# Side-chain requirements of a nanobody interface with a Duganella DUF6630 protein

The site on this DUF6630 domain-containing protein from Duganella posed a mixed chemical problem. A helix offered nonpolar surface, a neighbouring strand offered backbone hydrogen-bonding groups, and acidic side chains lay around both. A nanobody had to cover the nonpolar parts without burying polar groups unpaired.

Target sequence: MFKRLFGLISPPPAAPLPPPSDLLSDEGYARYKAGASGLTRLITRHLGEQESERLVRHVEAKYDSSGPTNIDEICWLFYDAMLDDEGQRRGQWFMLQVDWKASEEVAWQVQEMLAARGIEPVWQWDHEGKTVMQGLRDLSHWLASRPLSLLMVDYDTDSYYALIMETASVGQTITLGWEAGVKILGFEDFAATQGEE

Starting nanobody sequence: QVQLQESGGGLVQAGGSLRLSCTTSGRTSSIYQMSWFRQAPGEEREFVGAIIASDGNTYYADSVKGRFTISRDNAKNTFYLQMNSLKTEDTAVYYCAALADSPKNKALFDAYWGQGTQVTVSS

Backbone model:
């Protein structure tokens, strides 16, 4: 005797996430955790299955340890998971993080990010007398001759956060960012929000 | 305060074509990205493609690349999904979604969803 269950498509798409200042329900929190897992898997897939899955488990553990909270803490949990001691590693760099005063940190991080993608890190940029945003703009132009795009992770702080993604993945990356509670923009759209750089 | 309304779904034979529309209203100037998703019975929701409002660049999932095209008509506040060379595995409820800047927290997007429109591809 087989049980018959209509698996109908009755479930609607994921409900809108609550406003940032509201406490998250258990369901809302679980959806952000699932979004963070999906975003992590996408932005790290070029590092290989073992490292990508390690980072997915780490971000999930960070969320499990925290438990449900308000939306502001969710955004911070993702950034902290990528950048803490258990997050990204030298030789497998995938997210640039540079304080606005520290333009000398741009070149080495970008070179590692390119090398981790199997791309010869021939991008050369001299930081002397230049700002971080000038370096990121130079990088964005350099990437344009390749099927790669610079995406900015907009975490309203004194640091810049960036990803290098295949251009074909840009829309999916932005969507998964939203599901994770992480605002991701194309470089030019981000630059427009910054005013004079 | 963005409202979305899909239309254009229906029954079509494999190999055929269908065009879905998503009409937007309300605070449409805050929209950063419009996306199409689909969900087949018993499956997870799947990203189909997206268009960025600022530059009109489009992006597609591998499963539909080359067969589906996203376009827009700004005068009508309408986004389209042109689906060609349809296959039975394209059968699903198709949803449009808008990501718009959140007025309450600039580090976030607000998401808005349509109600969905059924596409059925028969052999």
């Amino acid at each position: 005797m087989f049980k018959r269950l209509f698996g109908l498509i009755s479930p609607p798409p994921a409900a809108p996430l609550p406003p940032p200042s509201d406490l998250l329900s258990d369901e809302g929190y679980a959806r952000y955790k699932a979004g963070a897992s999906g975003l992590t898997r996408l932005i790290t897939r070029h590092l290989g299955e073992q490292e990508s899955e390690r980072l997915v488990r780490h971000v999930e553990a960070k969320y499990d340890s925290s438990g449900p909270t308000n939306i502001d803490e969710i955004c911070w949990l993702f950034y902290d998971a990528m950048l803490d001691d258990e997050g990204q590693r030298r030789g497998q760099w995938f997210m640039l993080q540079v304080d606005w005063k520290a333009s000398e940190e741009v070149a080495w991080q970008v070179q590692e990010m390119l090398a981790a993608r199997g791309i010869e890190p021939v991008w050369q940029w001299d930081h002397e007398g230049k700002t971080v945003m000038q370096g990121l703009r130079d990088l964005s132009h350099w990437l344009a001759s390749r099927p790669l795009s610079l995406l900015m992770v907009d975490y309203d702080t004194d640091s810049y956060y960036a990803l290098i993604m295949e251009t074909a993945s840009v829309g999916q990356t932005i969507t998964l960012g939203w599901e994770a509670g992480v605002k991701i923009l194309g470089f030019e759209d981000f630059a427009a929000t910054q005013g004079e750089e | 305060q963005v409202q979305l309304q899909e239309s254009g779904g229906g029954l079509v034979q494999a190999g055929g074509s269908l065009r879905l529309s998503c009409t937007t209203s309300g605070r449409t100037s805050s929209i950063y990205q419009m996306s199409w998703f689909r969900q087949a019975p018993g499956e997870e929701r799947e990203f189909v493609g997206a268009i960025i409002a600022s530059d009109g660049n489009t992006y597609y999932a591998d499963s539909v690349k080359g067969r589906f095209t996203i376009s827009r008509d700004n005068a009508k506040n309408t986004f389209y999904l042109q689906m060609n060379s349809l296959k039975t595995e394209d059968t699903a409820v198709y949803y449009c979604a808008a990501l718009a800047d959140s007025p309450k927290n600039k580090a976030l997007f607000d998401a808005y969803w349509g109600q969905g429109t059924q596409v059925t591809v028969s052999s």

All structures and effects described here were predicted computationally and remain unverified by experiment. Residues were numbered sequentially along each chain, without an antibody numbering scheme. Each trial made one mutation in the template, the best design up to that point, and was compared with it.

## CDR1 and the base of CDR3

In trial 1, the serine 29 to aspartate variant showed neither gain nor loss in predicted binding. The pose shifted, but neither residue at this CDR1 position made a persistent contact with the target. Serine was retained.

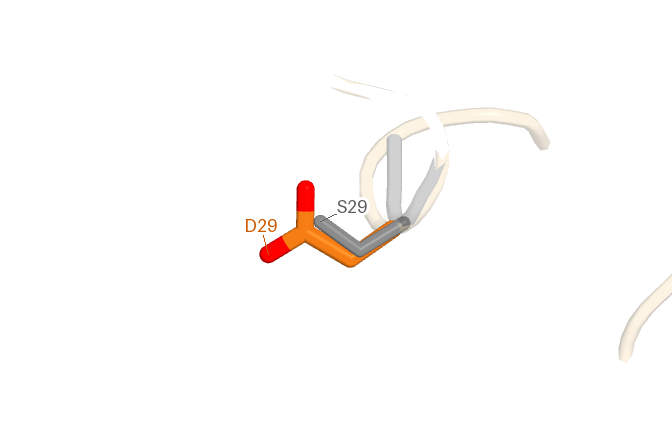
Serine 29 to aspartate, with no target residue near enough to draw; close-ups show the old side chain in gray, the new in orange and target residues in blue. Only one of the repeated predictions is pictured each time, with dashes for its possible hydrogen bonds; some don't hold up in repeat predictions, and the text doesn't count them.

Trial 2 modified CDR3 by changing alanine 111 to leucine, and predicted affinity fell. Both residues lay against target Trp178, but the binder moved and its framework Trp113 lost contact with that ring. Leucine may have crowded a shared surface, at a cost not repaid by new contacts from binder Gln33 and Phe109.

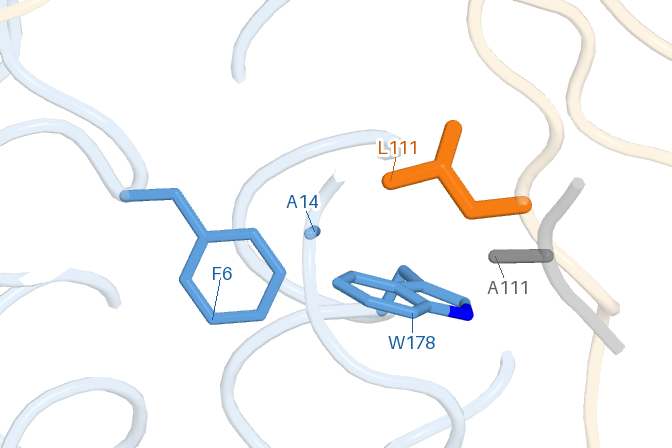
Alanine 111 to leucine, with target Phe6, Ala14 and Trp178.

## The surface around target Ile174 and Asp189

Changing isoleucine 52 to phenylalanine in trial 3 was expected to weaken binding greatly. This CDR2 isoleucine only grazed target Ile174 and Asp189, yet the variant could not be placed reliably on the target. The space may have been too narrow for a rigid ring.

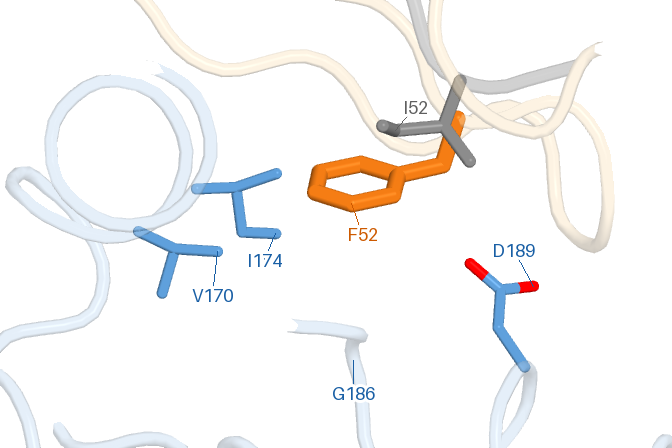
Isoleucine 52 to phenylalanine, with target Val170, Ile174, Gly186 and Asp189.

The tyrosine 32 to lysine variant of trial 4 was predicted to bind far worse. The CDR1 tyrosine had rested against target Ile174, Leu185 and Asp189 while hydrogen bonding to Asp189 and the Gly186 backbone. With lysine, no dependable pose emerged, probably because a flexible, charged chain could not replace a broad ring bearing a hydroxyl.

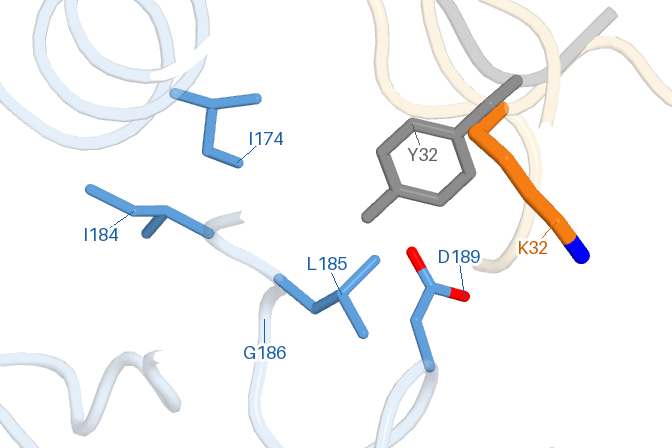
Tyrosine 32 to lysine, with target Ile174, Ile184, Leu185, Gly186 and Asp189.

Trial 5 altered CDR2 by changing serine 54 to tryptophan, and computed affinity fell sharply. Serine had hydrogen bonded to target Asp189, whereas the variant's placement was uncertain. A bulky indole presumably could not fit where the small hydroxyl met the carboxylate.

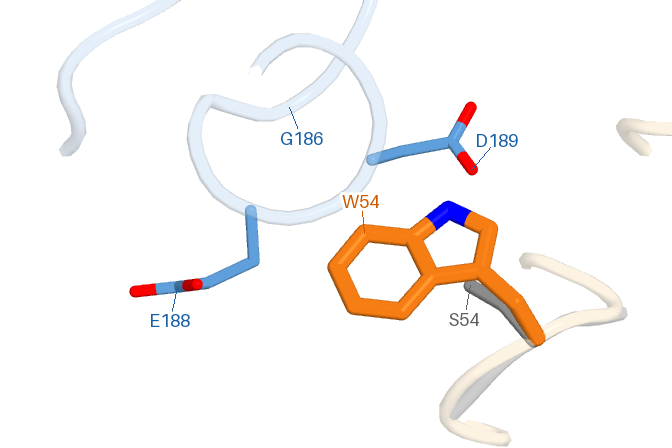
Serine 54 to tryptophan, with target Gly186, Glu188 and Asp189.

## The middle of CDR3

In trial 6, changing asparagine 105 to serine was expected to weaken binding. Asparagine had hydrogen bonded to target Asp72, which serine scarcely reached in the shifted pose. The side chain was probably too short to preserve the bond.

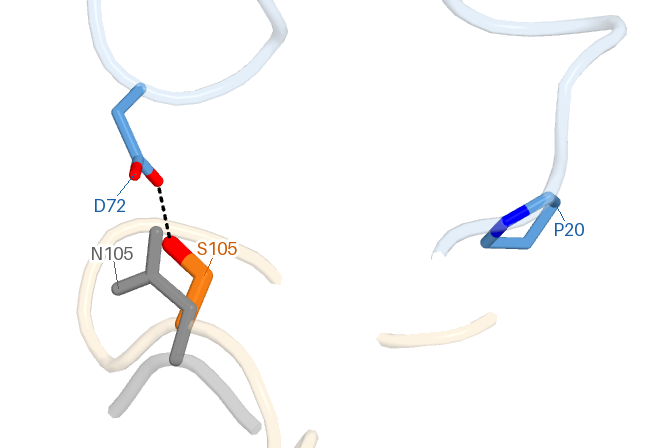
Asparagine 105 to serine, with target Pro20 and Asp72.

The alanine 107 to valine variant of trial 7 was predicted to bind better and became the template. Alanine had only brushed target Asp154 and Lys183. In an adjusted pose, valine settled against target Cys75, Tyr155 and Asp156, and its backbone hydrogen bonded to that of Lys183. The branched side chain apparently filled unused space and may have helped seat the loop.

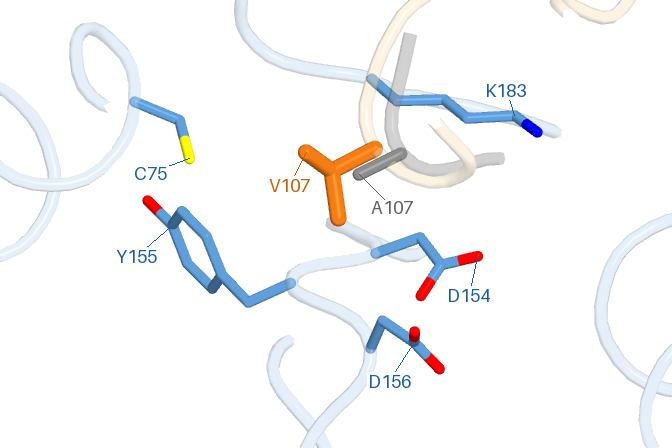
Alanine 107 to valine, with target Cys75, Asp154, Tyr155, Asp156 and Lys183.

## The target helix from Thr167 to Trp178

Trial 8 modified CDR2 by changing tyrosine 59 to phenylalanine, and predicted affinity held steady. Both rings covered target Thr167, Val170 and Gly171, and phenylalanine also met Ala168. The hydroxyl therefore seemed dispensable, although the template kept tyrosine.

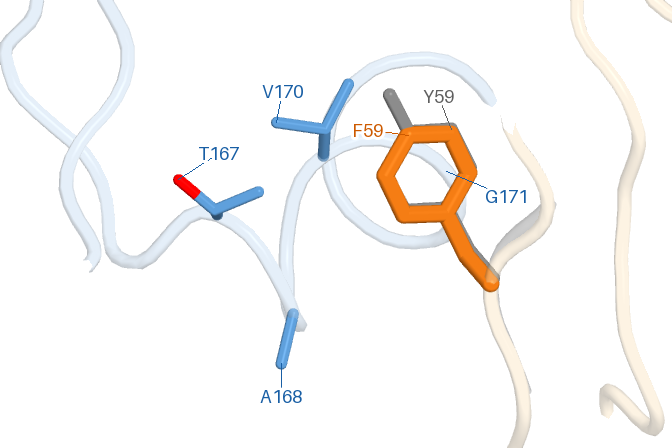
Tyrosine 59 to phenylalanine, with target Thr167, Ala168, Val170 and Gly171.

Changing leucine 99 to tryptophan in trial 9 was expected to weaken binding severely. The CDR3 leucine had lain against target Trp178, and the variant had no trustworthy pose. The surroundings of that target ring probably left too little room for another indole.

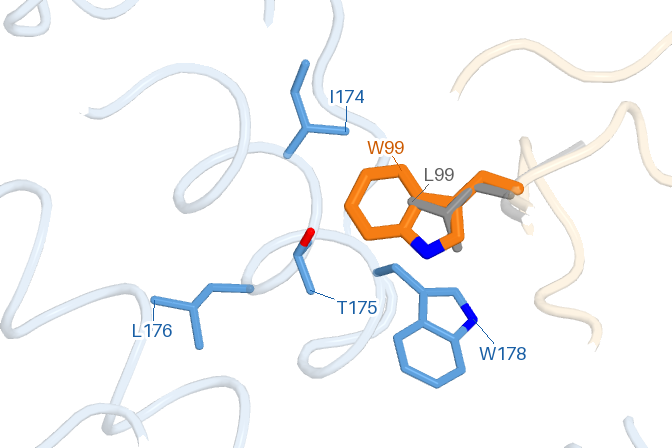
Leucine 99 to tryptophan, overlaid on the earlier design's pose, with target Ile174, Thr175, Leu176 and Trp178.

In trial 10, the isoleucine 52 to histidine variant was predicted to bind worse and was dropped. Histidine kept a marginal contact with target Asp189 but lost that with Ile174, although binder Gln33 and Phe109 gained packing elsewhere. Together with the phenylalanine result, this suggested that rings suited the position poorly.

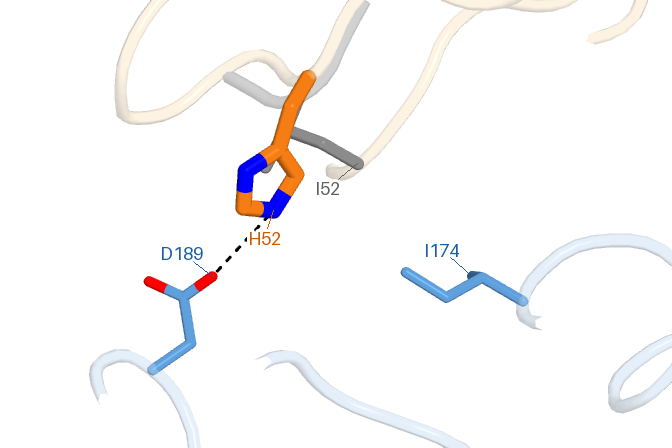
Isoleucine 52 to histidine, with target Ile174 and Asp189.

## CDR3 near target Asp72 and CDR2 along the helix

Trial 11 modified CDR3 by changing asparagine 105 to arginine, and predicted affinity rose. In the template, asparagine simply rested against target Asp72. With a shift in pose, arginine formed salt bridges to target Asp22 and Asp72 and lay against Ile71. Its length and broad, positive guanidinium group plausibly let it span these carboxylates. The mutation was carried forward alongside Val107.

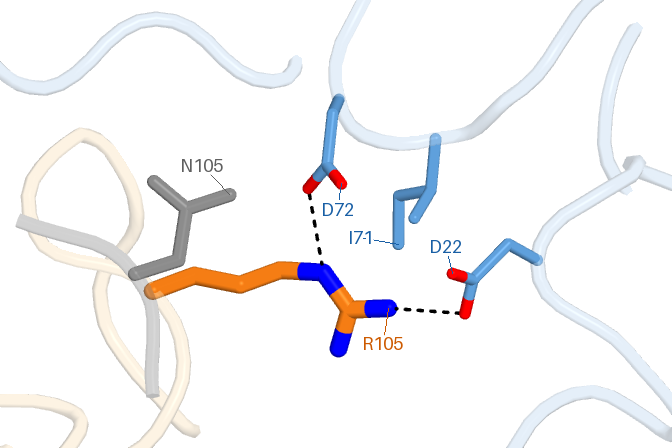
Asparagine 105 to arginine, with target Asp22, Ile71 and Asp72.

In trial 12, changing isoleucine 52 to leucine was expected to leave binding about the same. Leucine made fuller contact with target Ile174, while binder Tyr59 lost contact with target Ala168. An aliphatic residue of equal size thus seemed tolerated, and isoleucine stayed.

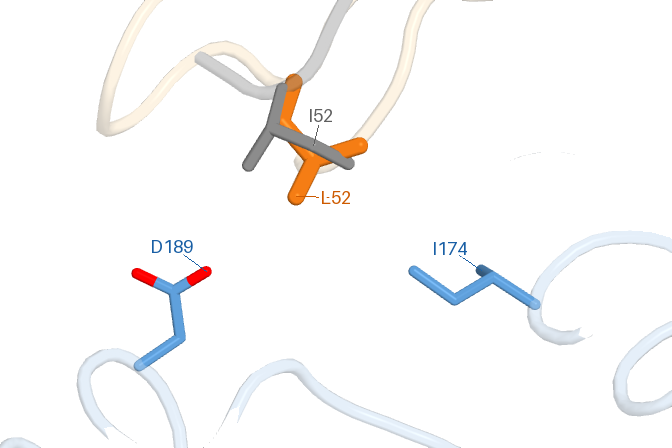
Isoleucine 52 to leucine, with target Ile174 and Asp189.

The tyrosine 59 to glutamine variant of trial 13 was predicted to bind far worse. In a shifted pose, glutamine touched target Ala168 and hydrogen bonded to the Gly171 backbone, but gave up the ring's packing against Thr167, Val170 and Gly171. Since phenylalanine had been tolerated, aromatic coverage of the helix appeared to matter more than an added polar bond.

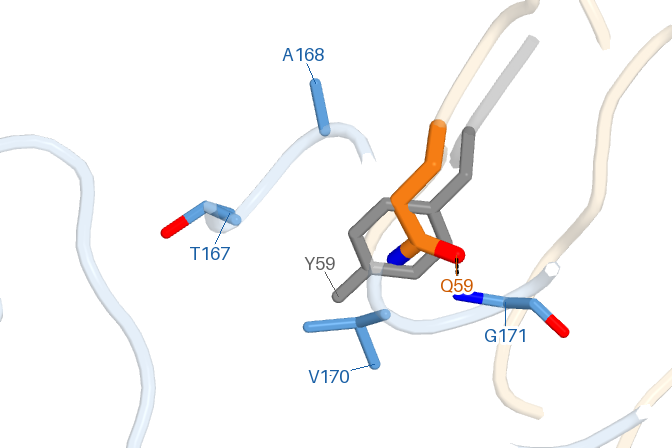
Tyrosine 59 to glutamine, with target Thr167, Ala168, Val170 and Gly171.

Trial 14 altered CDR3 by changing arginine 105 to lysine, and modelled affinity fell steeply. The pose moved, the salt bridges to target Asp22 and Asp72 disappeared, and lysine only skimmed Ile71 and Asp72. Positive charge alone seemed insufficient without the reach and hydrogen-bonding geometry of arginine.

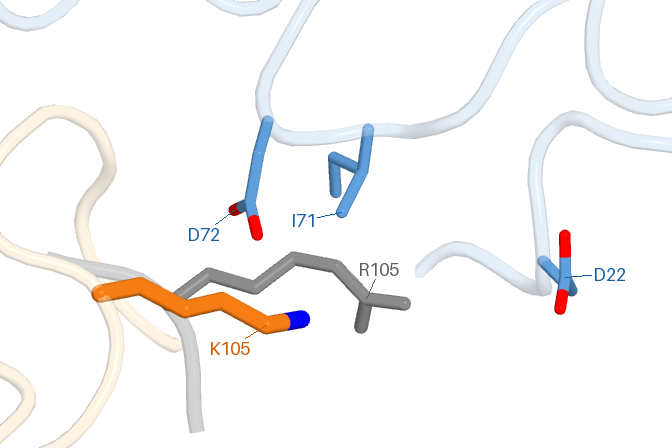
Arginine 105 to lysine, with target Asp22, Ile71 and Asp72.

## CDR3 and the helix-facing side of CDR1

Changing tyrosine 112 to lysine in trial 15 was expected to weaken binding greatly. Neither residue at this CDR3 position made a sustained target contact, so the contacts did not explain the result. Tyrosine may have supported the conformation of the loop.

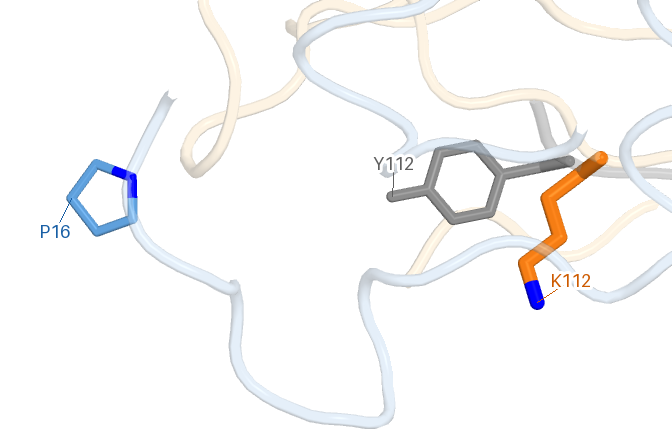
Tyrosine 112 to lysine, with target Pro16.

In trial 16, the glutamine 33 to phenylalanine variant was predicted to bind better and became the template. The CDR1 glutamine had touched target Ile174 and hydrogen bonded to Thr175 and the Gly171 backbone. Phenylalanine lost those bonds and lay over Gly171 and Ile174, where the absence of a side chain on glycine probably left a shallow seat for a ring.

The pose also shifted, bringing binder Phe37 against target Trp178. Binder Tyr32 lost its hydrogen bond to target Asp189, and binder Tyr59 and Val107 parted from target Ala168 and Asp156, respectively. The new nonpolar packing apparently outweighed these losses.

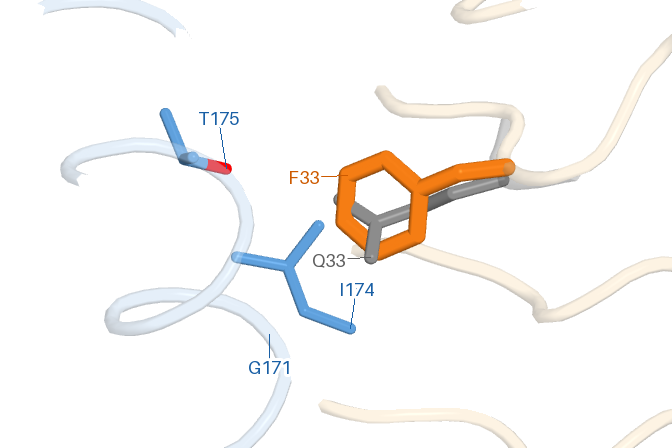
Glutamine 33 to phenylalanine, with target Gly171, Ile174 and Thr175.

Trial 17 modified CDR3 by changing lysine 106 to tryptophan, and predicted affinity fell sharply. Lysine had lain against target Asp156, with a backbone hydrogen bond to target Lys183, whereas tryptophan met target Pro20. Despite some new contacts in the shifted pose, binder Tyr32 lost its hold on target Ile174 and Gly186, and binder Phe37 left target Thr175. The large ring seemed to disturb the interface well beyond its own position.

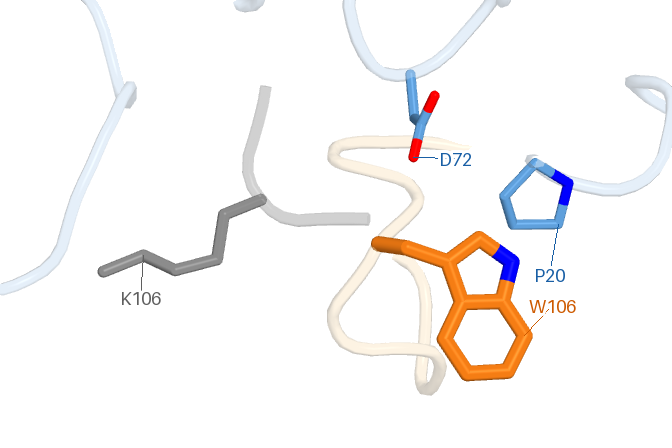
Lysine 106 to tryptophan, with the old binder overlaid on the new pose and target Pro20 and Asp72 drawn.

## The whole interface

The best design combined alanine 107 to valine, asparagine 105 to arginine and glutamine 33 to phenylalanine. It was predicted to bind far better than the starting nanobody, and its interface was modelled with confidence.

Final nanobody sequence: QVQLQESGGGLVQAGGSLRLSCTTSGRTSSIYFMSWFRQAPGEEREFVGAIIASDGNTYYADSVKGRFTISRDNAKNTFYLQMNSLKTEDTAVYYCAALADSPKRKVLFDAYWGQGTQVTVSS

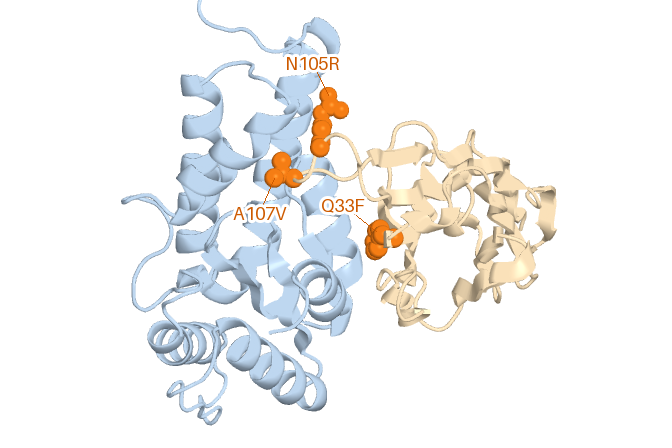
The final complex, with the target in pale blue, the binder in pale orange and side chains that differ from the start as orange spheres.

The predictions favored aromatic coverage of the target helix around Gly171, supplied by binder Phe33 and by tyrosine or phenylalanine at position 59. Nearby, they favored tyrosine at binder position 32, an aliphatic residue at 52 and a small hydrogen-bond donor at 54. In CDR3, they favored arginine at 105 to bridge target Asp22 and Asp72, lysine at 106, valine at 107 against target Cys75 and Tyr155, and retention of Tyr112. Target Trp178 was surrounded by binder Phe37, Ala97, Leu99, Ala111 and Trp113, and neither enlargement tried in that cluster helped.

The predictions disfavored rings at binder position 52, added bulk at 54, 99, 106 or 111, and flexible polar replacements for the tyrosines at 32, 59 and 112. They also disfavored treating lysine as an equivalent of arginine at 105, where shape appeared to matter alongside charge.